Changing a nanobody at its interface with a putative pyridoxamine 5'-phosphate oxidase domain

The target is a pyridoxamine 5'-phosphate oxidase putative domain-containing protein from an Anaerolineaceae bacterium.

Target sequence: MSQSLSNSSIQDSLKYINVETYRRSGDGVQTPVWFVSSGGVYFILTRGDSGKVKRLHHNQAMKVAPCKMDGEVIGDWFEAEGTFVESEESVKAIKGLFDEKYGPLSRITNLFSRLQRKKRVFIKVTPKKL

Starting nanobody, numbered sequentially along the chain: QVQLQESGGGLVQAGGSLRLSCAASGTTYSITDMGWYRQAPGKERELVAGIFNGRIIKYADSVKGRFTISRDNAKNTVYLQMNSLKPEDTAVYYCAVLVTNPKYPELFAEYWGQGTQVTVSS

Backbone model:
């Protein structure tokens, strides 16, 4: 991506992104997550009781990069903001995107039934323009 | 990266038996689920038998009492013993595993074998 107007380049064919969220101290915590992309933004799926959810409640700033399942970064980091998806209509739509990207194999392997063991949240990841 | 080696498919007469094997290699991650799935022509892929969370065994209703799933943890290998086979069991049988990195246990990956044909003649 040589043009600096938008630095987001994460292809939806990839399965994981690493997200860096910040403690009150300012220290960054990097965690890999599942994602989908739509309309120039990304959505991530995570446990509602996770540390990244706690951190995003007080600081929406984040950095994002594509990664492997173990978190190993395989592309460039970019800045973004994370906001929670709260309306039932939006949650249903975004769940549909995850079902479409992961659903056929995950329905067969009971992926979403495993995910339902703990309450999940969706976070909208909006890249910052430079 | 996980590699799956499937074996044991083939042609068998109704009432016969087959044993499928699937060996998983190439990972240091925890294998939490191992199982067998099948897809008959014109149908969706379905669970046949699986070992979930290391110990919970599930069978499709149509194979219960005839098929037995087992695994050898030392070899990361799952087996499907298929007895009293019926023409309705004809399908491509796929091995699948679910792995998770213990550091990020809510995040997991699925790996699938290439499939092995099982054909049960009447």
């Amino acid at each position: 991506m040589s043009q600096s107007l938008s630095n987001s380049s994460i292809q939806d064919s990839l399965k994981y992104i690493n997200v860096e969220t910040y403690r009150r101290s300012g220290d960054g915590v990097q965690t890999p997550v599942w994602f989908v992309s739509s309309g120039g933004v990304y959505f991530i799926l995570t446990r509602g009781d996770s540390g990244k959810v706690k951190r995003l409640h007080h600081n929406q700033a984040m950095k994002v990069a594509p990664c492997k399942m173990d978190g190993e970064v395989i592309g460039d980091w970019f800045e973004a903001e994370g906001t929670f998806v709260e309306s039932e209509e939006s949650v249903k739509a975004i769940k549909g995107l995850f079902d479409e990207k992961y659903g056929p194999l995950s329905r067969i392997t009971n992926l979403f039934s495993r995910l339902q063991r703990k309450k999940r949240v969706f976070i909208k990841v909006t890249p910052k323009k430079l | 990266q996980v590699q799956l080696q499937e074996s044991g498919g083939g042609l068998v007469q109704a009432g016969g038996s087959l044993r499928l094997s699937c060996a998983a290699s190439g990972t240091t991650y925890s294998i939490t689920d191992m199982g067998w799935y099948r897809q008959a022509p014109g149908k969706e892929r379905e669970l046949v038998a699986g070992i979930f969370n290391g110990r919970i065994i599930k069978y499709a209703d149509s194979v219960k009492g005839r098929f037995t799933i087992s695994r050898d943890n030392a070899k990361n290998t799952v087996y499907l013993q298929m007895n009293s086979l019926k023409p309705e069991d004809t399908a491509v049988y796929y091995c699948a595993v679910l792995v998770t990195n213990p550091k990020y246990p809510e995040l997991f990956a699925e790996y699938w074998g290439q499939g092995t044909q099982v054909t049960v003649s009447s």

All structures here are models, and every effect on binding is predicted from them rather than measured.

The first mutant is L107→V + F108→G, in the nanobody's CDR3. L107 lies against target Y16, P32, V33, W34 and M69, while F108 touches target W34 and L111 and hydrogen-bonds through its backbone to Y16. Predicted binding is improved, and this becomes the current lead. V107 loses only M69, and G108 adds a backbone hydrogen bond to target W34. The pose shifts, bringing nanobody F52 onto target F112 and nanobody W112 onto target P104, but breaking the salt bridge from nanobody D33 to target R114. This reseating may explain the gain.

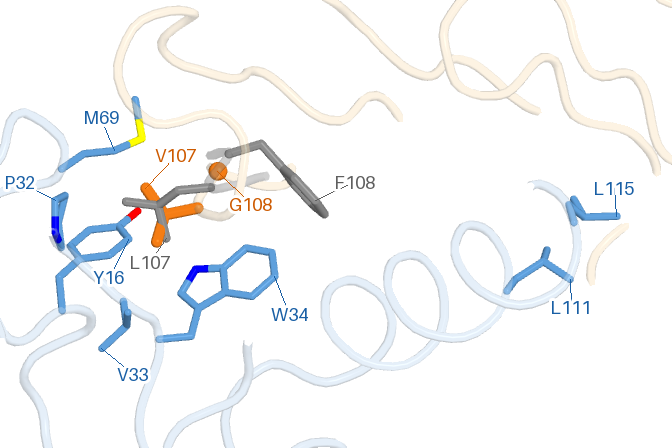
L107→V + F108→G near target Y16, W34 and M69, with old side chains gray, new ones orange and target residues blue. Throughout, dashed lines are the polar contacts of just the one model drawn; a bond that most other predictions lack is treated as absent in the text.

Next comes I56→V + Y104→H + E106→Q. In CDR2, I56 touches target L115. In CDR3, Y104 meets target P32 and D70, and E106 hydrogen-bonds to target T46 and the R47 backbone and forms a salt bridge with target K52. The calculation strongly disfavors the mutant and finds no reliable pose. Glutamine cannot form that salt bridge, which is one possible cause.

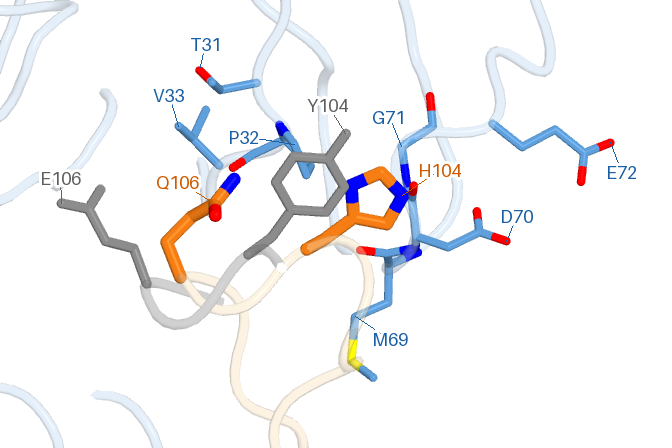
Y104→H + E106→Q, overlaid on the lead's pose, with target T31, P32 and D70.

G108→D + E110→K alters the glycine bonded to target Y16 and W34 and a CDR3 glutamate resting against target L105. This is a much poorer predicted binder, with an uncertain placement. The target is largely nonpolar here, so burying aspartate could be costly.

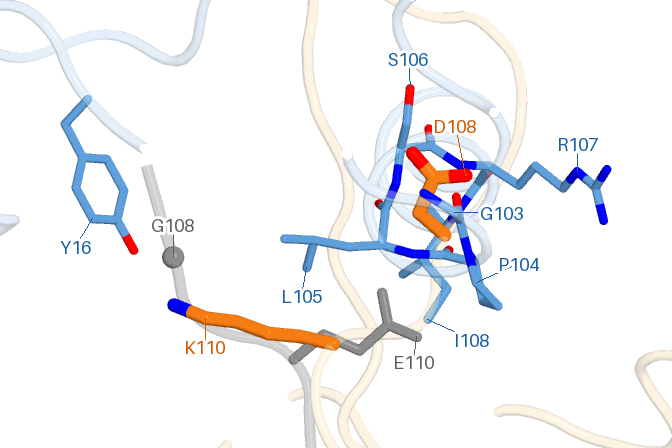
G108→D + E110→K, overlaid on the lead's pose, with target Y16, P104 and L105.

In F52→V + L98→N, the CDR2 phenylalanine starts against target I108 and F112, and the CDR3 leucine against target L105. Predicted binding is reduced. V52 touches target L111 instead, and N98 only grazes target L105 and T109. Both changes probably leave this hydrophobic helical surface less well covered.

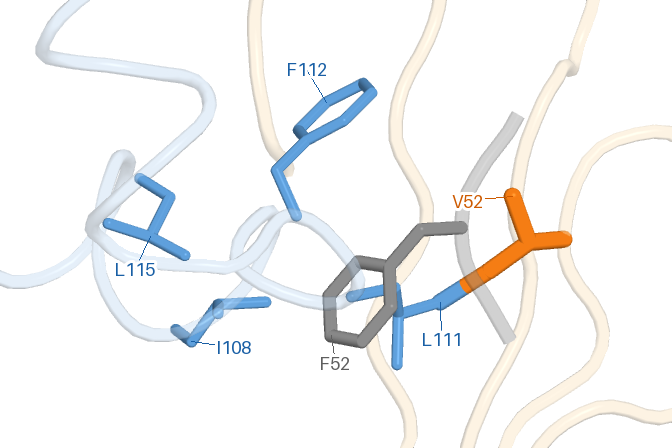
F52→V beside target I108, L111 and F112.

N101→S + E106→G changes a CDR3 asparagine that brushes target M69 and D70, and the glutamate bonded to target T46, R47 and K52. The pair is predicted to be very harmful, and no dependable pose emerges. Removing the carboxylate seems the likelier cause, since the asparagine makes so little contact.

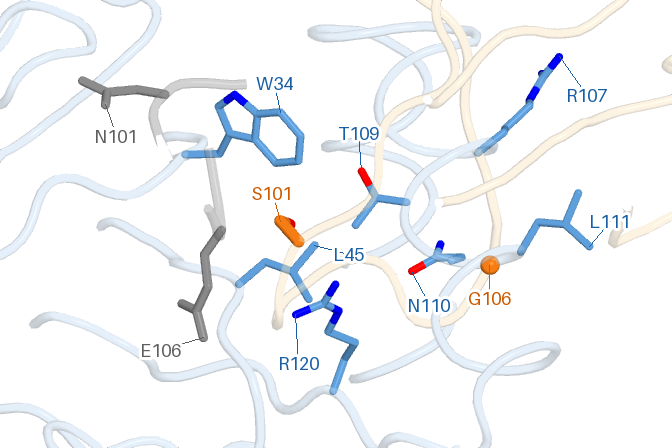
N101→S + E106→G, overlaid on the lead's pose, with target W34, L45 and R120.

F52→Y + N53→L involves the CDR2 ring on target I108 and F112 and its neighbor, which skims target Q116. Predicted binding falls sharply, and the model cannot place the nanobody with confidence. Tyrosine's hydroxyl may suit the greasy patch poorly, though the leucine could also be responsible.

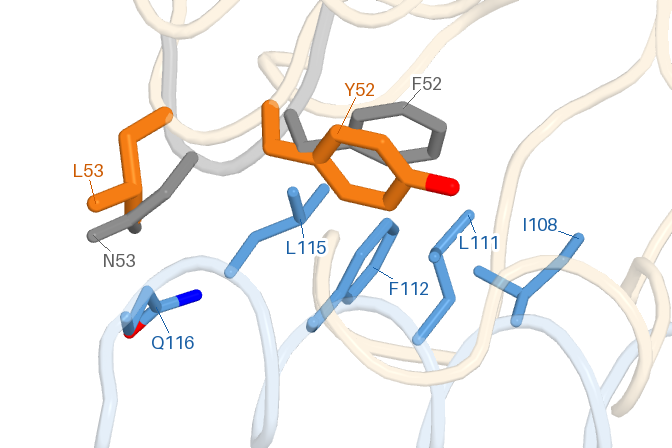
F52→Y + N53→L, overlaid on the lead's pose, with target I108, F112 and Q116.

Now consider D33→M + V107→M + E110→L. D33, in CDR1, touches target F112, V107 sits against the target strand residues Y16, P32 and V33 and adjoining W34, and E110 meets target L105. The result is a better predicted binder and becomes the current lead. M33 contacts target I108, M107 keeps valine's partners, and L110 covers target P104 and L105. Nanobody T32 gains target F112 and nanobody L98 moves from target L105 to T109, while G108 loses its bond to target W34. Replacing acids with hydrophobic side chains plausibly suits the nonpolar helix, but no single change can be credited.

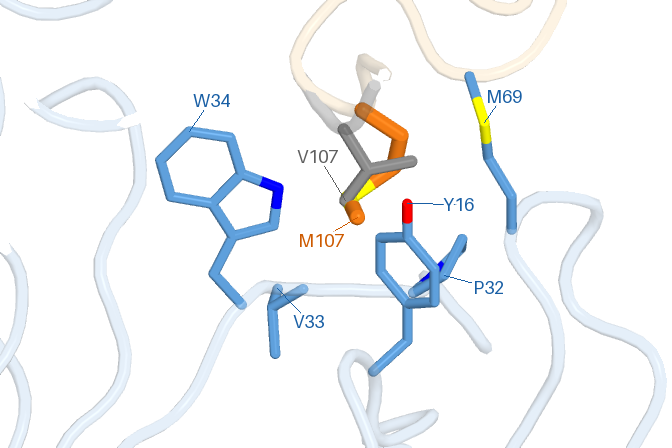
V107→M among target Y16, P32, V33, W34 and M69.

With K58→S + G108→Y, both old residues make only faint contact: K58 in CDR2 with target L111 and L115, and G108 with target Y16, W34, M69 and L105. The calculation favors this mutant, making it the current lead. S58 remains peripheral, but Y108 lies against target W34, T109 and F112, and nanobody L98 gains target I108. The ring probably fills space between the target's aromatic residues, although serine may contribute too.

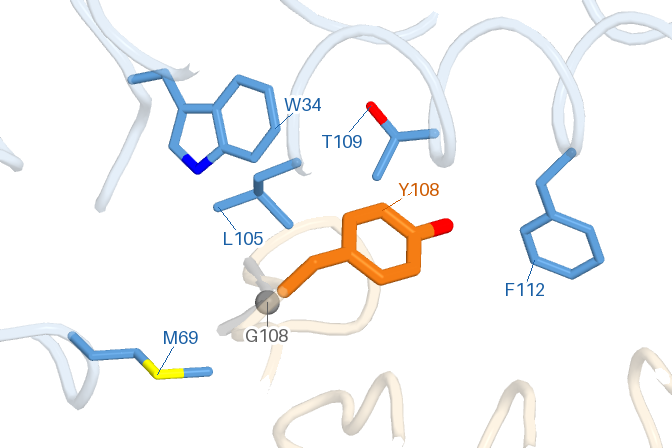
G108→Y near target W34, T109 and F112.

Y29→L + F52→M replaces a CDR1 tyrosine on target M69 and the phenylalanine that now spans target I108, L111, F112 and L115. These changes are predicted to be deleterious. L29 has no persistent partner, and M52 keeps only F112. Nanobody L47, N53 and I56 also lose helix contacts, though I57 picks up target L115. Flexible methionine may support this region less well than a flat ring.

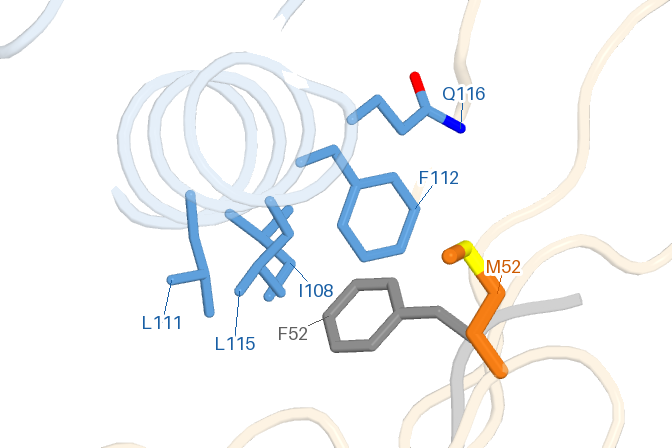
F52→M beside target I108, L111, F112 and L115.

In S58→F + L98→W + L110→V, S58 grazes target L111 and L115, L98 touches target I108 and T109, and L110 covers target P104 and L105. Predicted binding is greatly reduced, with no trustworthy pose. The large rings may crowd the helix, but that is conjecture.

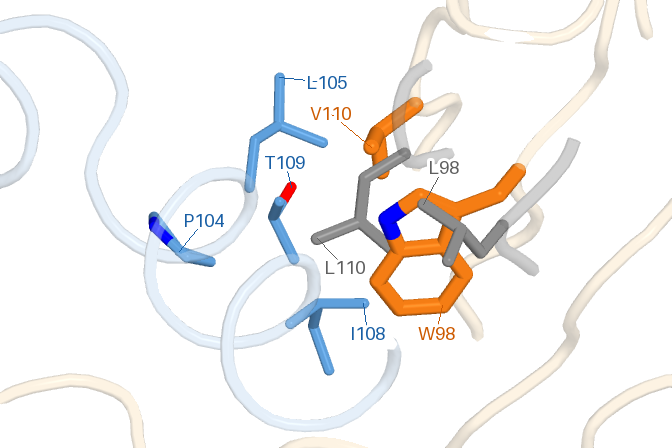
L98→W + L110→V with target P104, L105, I108 and T109.

S58→L + V99→Y + Y104→I changes that same serine, a CDR3 valine with no lasting target contact, and the tyrosine over target T31, P32 and D70. The mutant is strongly disfavored by the calculation. L58 gains firmer contact with target L111 and L115, and Y99 finds no partner. I104 loses target T31, and framework L47 loses target I108. These modest differences do not explain so large a drop.

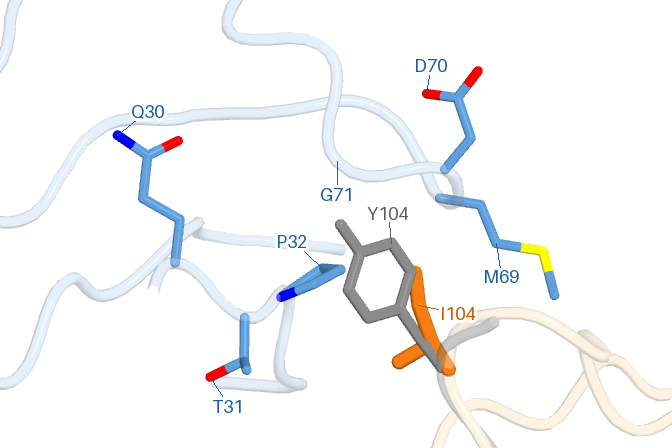
Y104→I near target T31, P32 and D70.

F52→Y + Y108→L alters the ring spanning target I108, L111, F112 and L115 and the ring against target W34, T109 and F112. It gives a far poorer predicted binder. Y52 retains only F112, and L108 only T109. Nanobody L47 and L98 lose their helix contacts, while nanobody Y37 and L110 pick up target I108. Neither replacement appears to fit as its predecessor does.

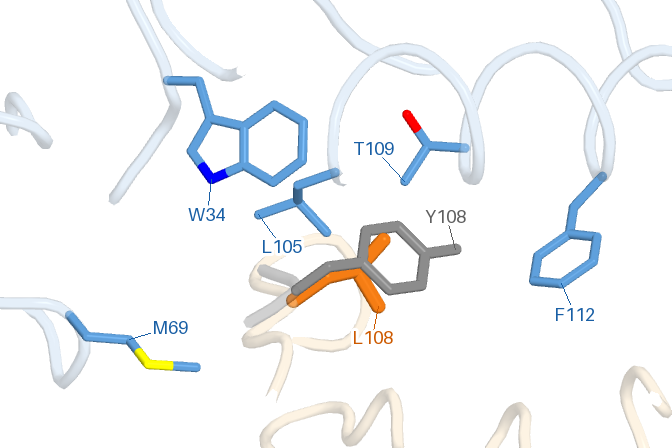
Y108→L near target W34, T109 and F112.

E106→S + L110→I acts on the glutamate bonded to target T46, R47 and K52 and the leucine on target P104 and L105. The combination is predicted to be highly deleterious. S106 merely brushes target R47, and I110 trades target P104 for I108. Short, uncharged serine loses the hydrogen bonds and salt bridge, probably the main cost.

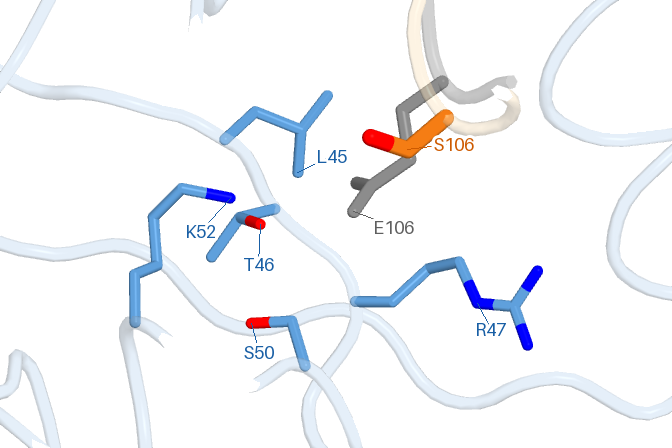
E106→S near target T46, R47 and K52.

In N53→T + Y108→I, both old residues touch target F112, and the tyrosine also meets target W34 and T109. Predicted binding is much reduced. T53 makes no steady contact, and I108 reaches only target L105 and T109. Nanobody F52 loses target L111, and nanobody L98 loses target T109. Like leucine, isoleucine seems unable to bridge the target's aromatic residues.

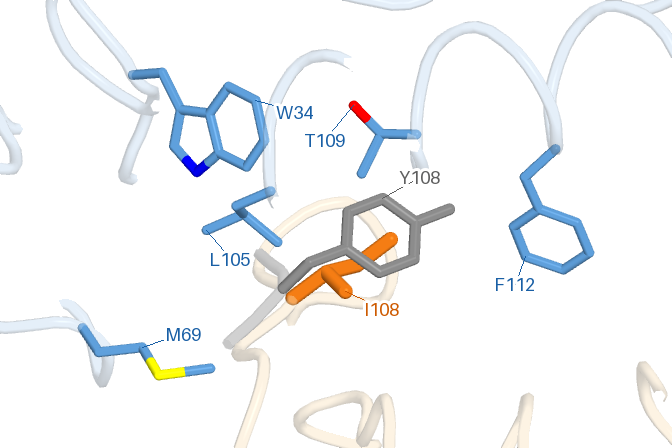
Y108→I near target W34, L105, T109 and F112.

F52→L + Y104→K replaces the ring on target I108, L111, F112 and L115 and the ring on target T31, P32 and D70. The calculation heavily disfavors this mutant and leaves its pose unresolved. Any attraction between lysine and target D70 apparently cannot offset the loss of both aromatic surfaces.

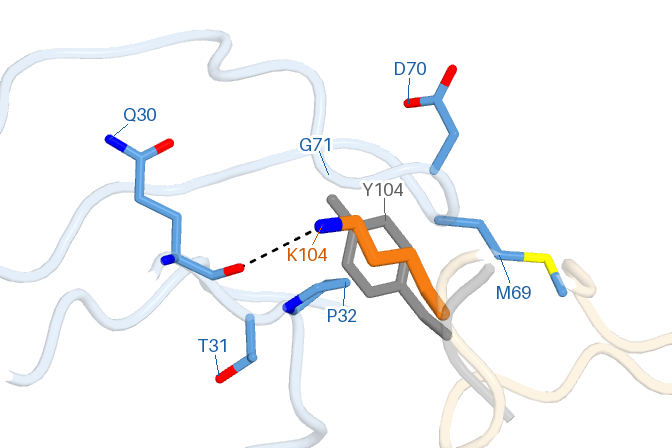
Y104→K near target T31, P32 and D70.

S58→K + M107→L + L110→E restores starting residues. S58 skims target L111 and L115, M107 touches target Y16, P32, V33, W34 and M69, and L110 covers target P104 and L105. The reversion is predicted to be very harmful. K58 has no stable partner, L107 loses M69, and E110 loses P104. Nanobody T32, M33 and F52 shed helix contacts, while nanobody M33, Y37 and L98 gather on target L105. Returning charge beside this hydrophobic surface may disturb the fit.

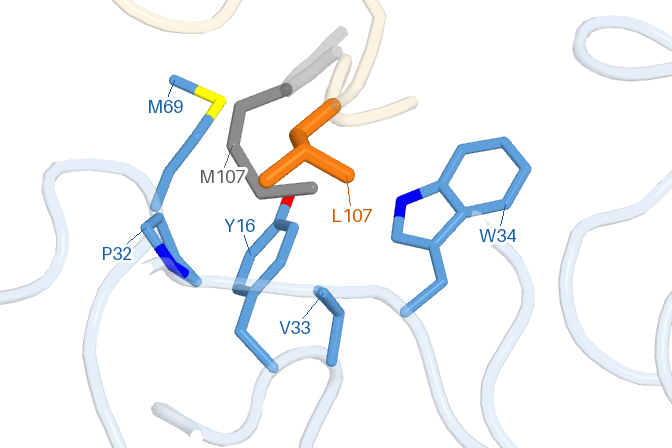
M107→L among target Y16, P32, V33, W34 and M69.

E106→D + Y108→G shortens the acid bonded to target T46, R47 and K52 and removes the ring against target W34, T109 and F112. This is a poorer predicted binder. D106 keeps the hydrogen bonds and salt bridge, though it no longer rests against R47. G108 makes only glancing contacts, and nanobody L98 loses target I108. The retained charge may explain why the decline is milder than in the other mutants at 106.

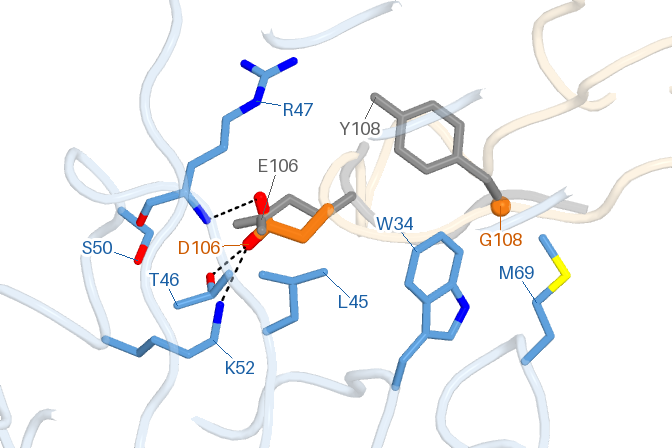
E106→D + Y108→G with target W34, T46, R47 and K52.

The best design overall is the lead reached with K58→S + G108→Y. Relative to the start it carries D33→M + K58→S + L107→M + F108→Y + E110→L, and it is a far better predicted binder with a confidently modelled interface.

Its sequence: QVQLQESGGGLVQAGGSLRLSCAASGTTYSITMMGWYRQAPGKERELVAGIFNGRIISYADSVKGRFTISRDNAKNTVYLQMNSLKPEDTAVYYCAVLVTNPKYPEMYALYWGQGTQVTVSS

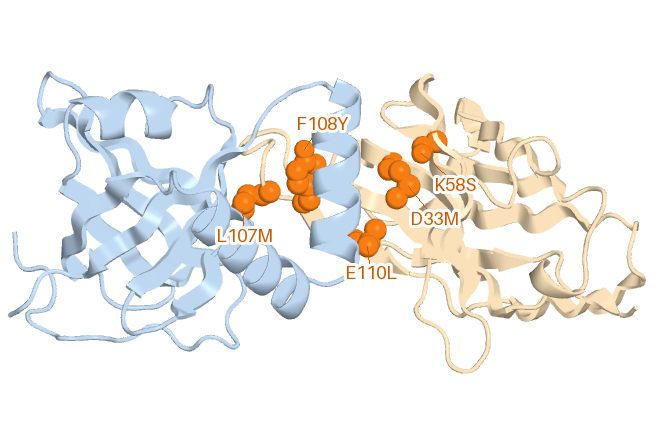
The whole final complex, with the target pale blue, the nanobody pale orange and side chains that differ from the start as orange spheres.

The predictions favor broad hydrophobic cover of the target's helical surface from P104 to L115, supplied by nanobody M33, F52, L98 and L110, with help from framework L47 and W112. They favor tyrosine at nanobody 108 to bridge target W34 and F112, and a hydrophobic residue at 107, here methionine, against target Y16 and P32 to W34. Nanobody Y104 and Y29 add aromatic contact with target P32 and M69, respectively. The key polar feature is an acid at nanobody 106, here glutamate, facing target T46, R47 and K52.

The predictions argue against neutralizing that acid, replacing nanobody F52 or Y104, putting aspartate or a branched aliphatic residue at nanobody 108, enlarging S58, or placing charge against the hydrophobic helix. Because every mutant combines changes, each preference for a single position remains an inference.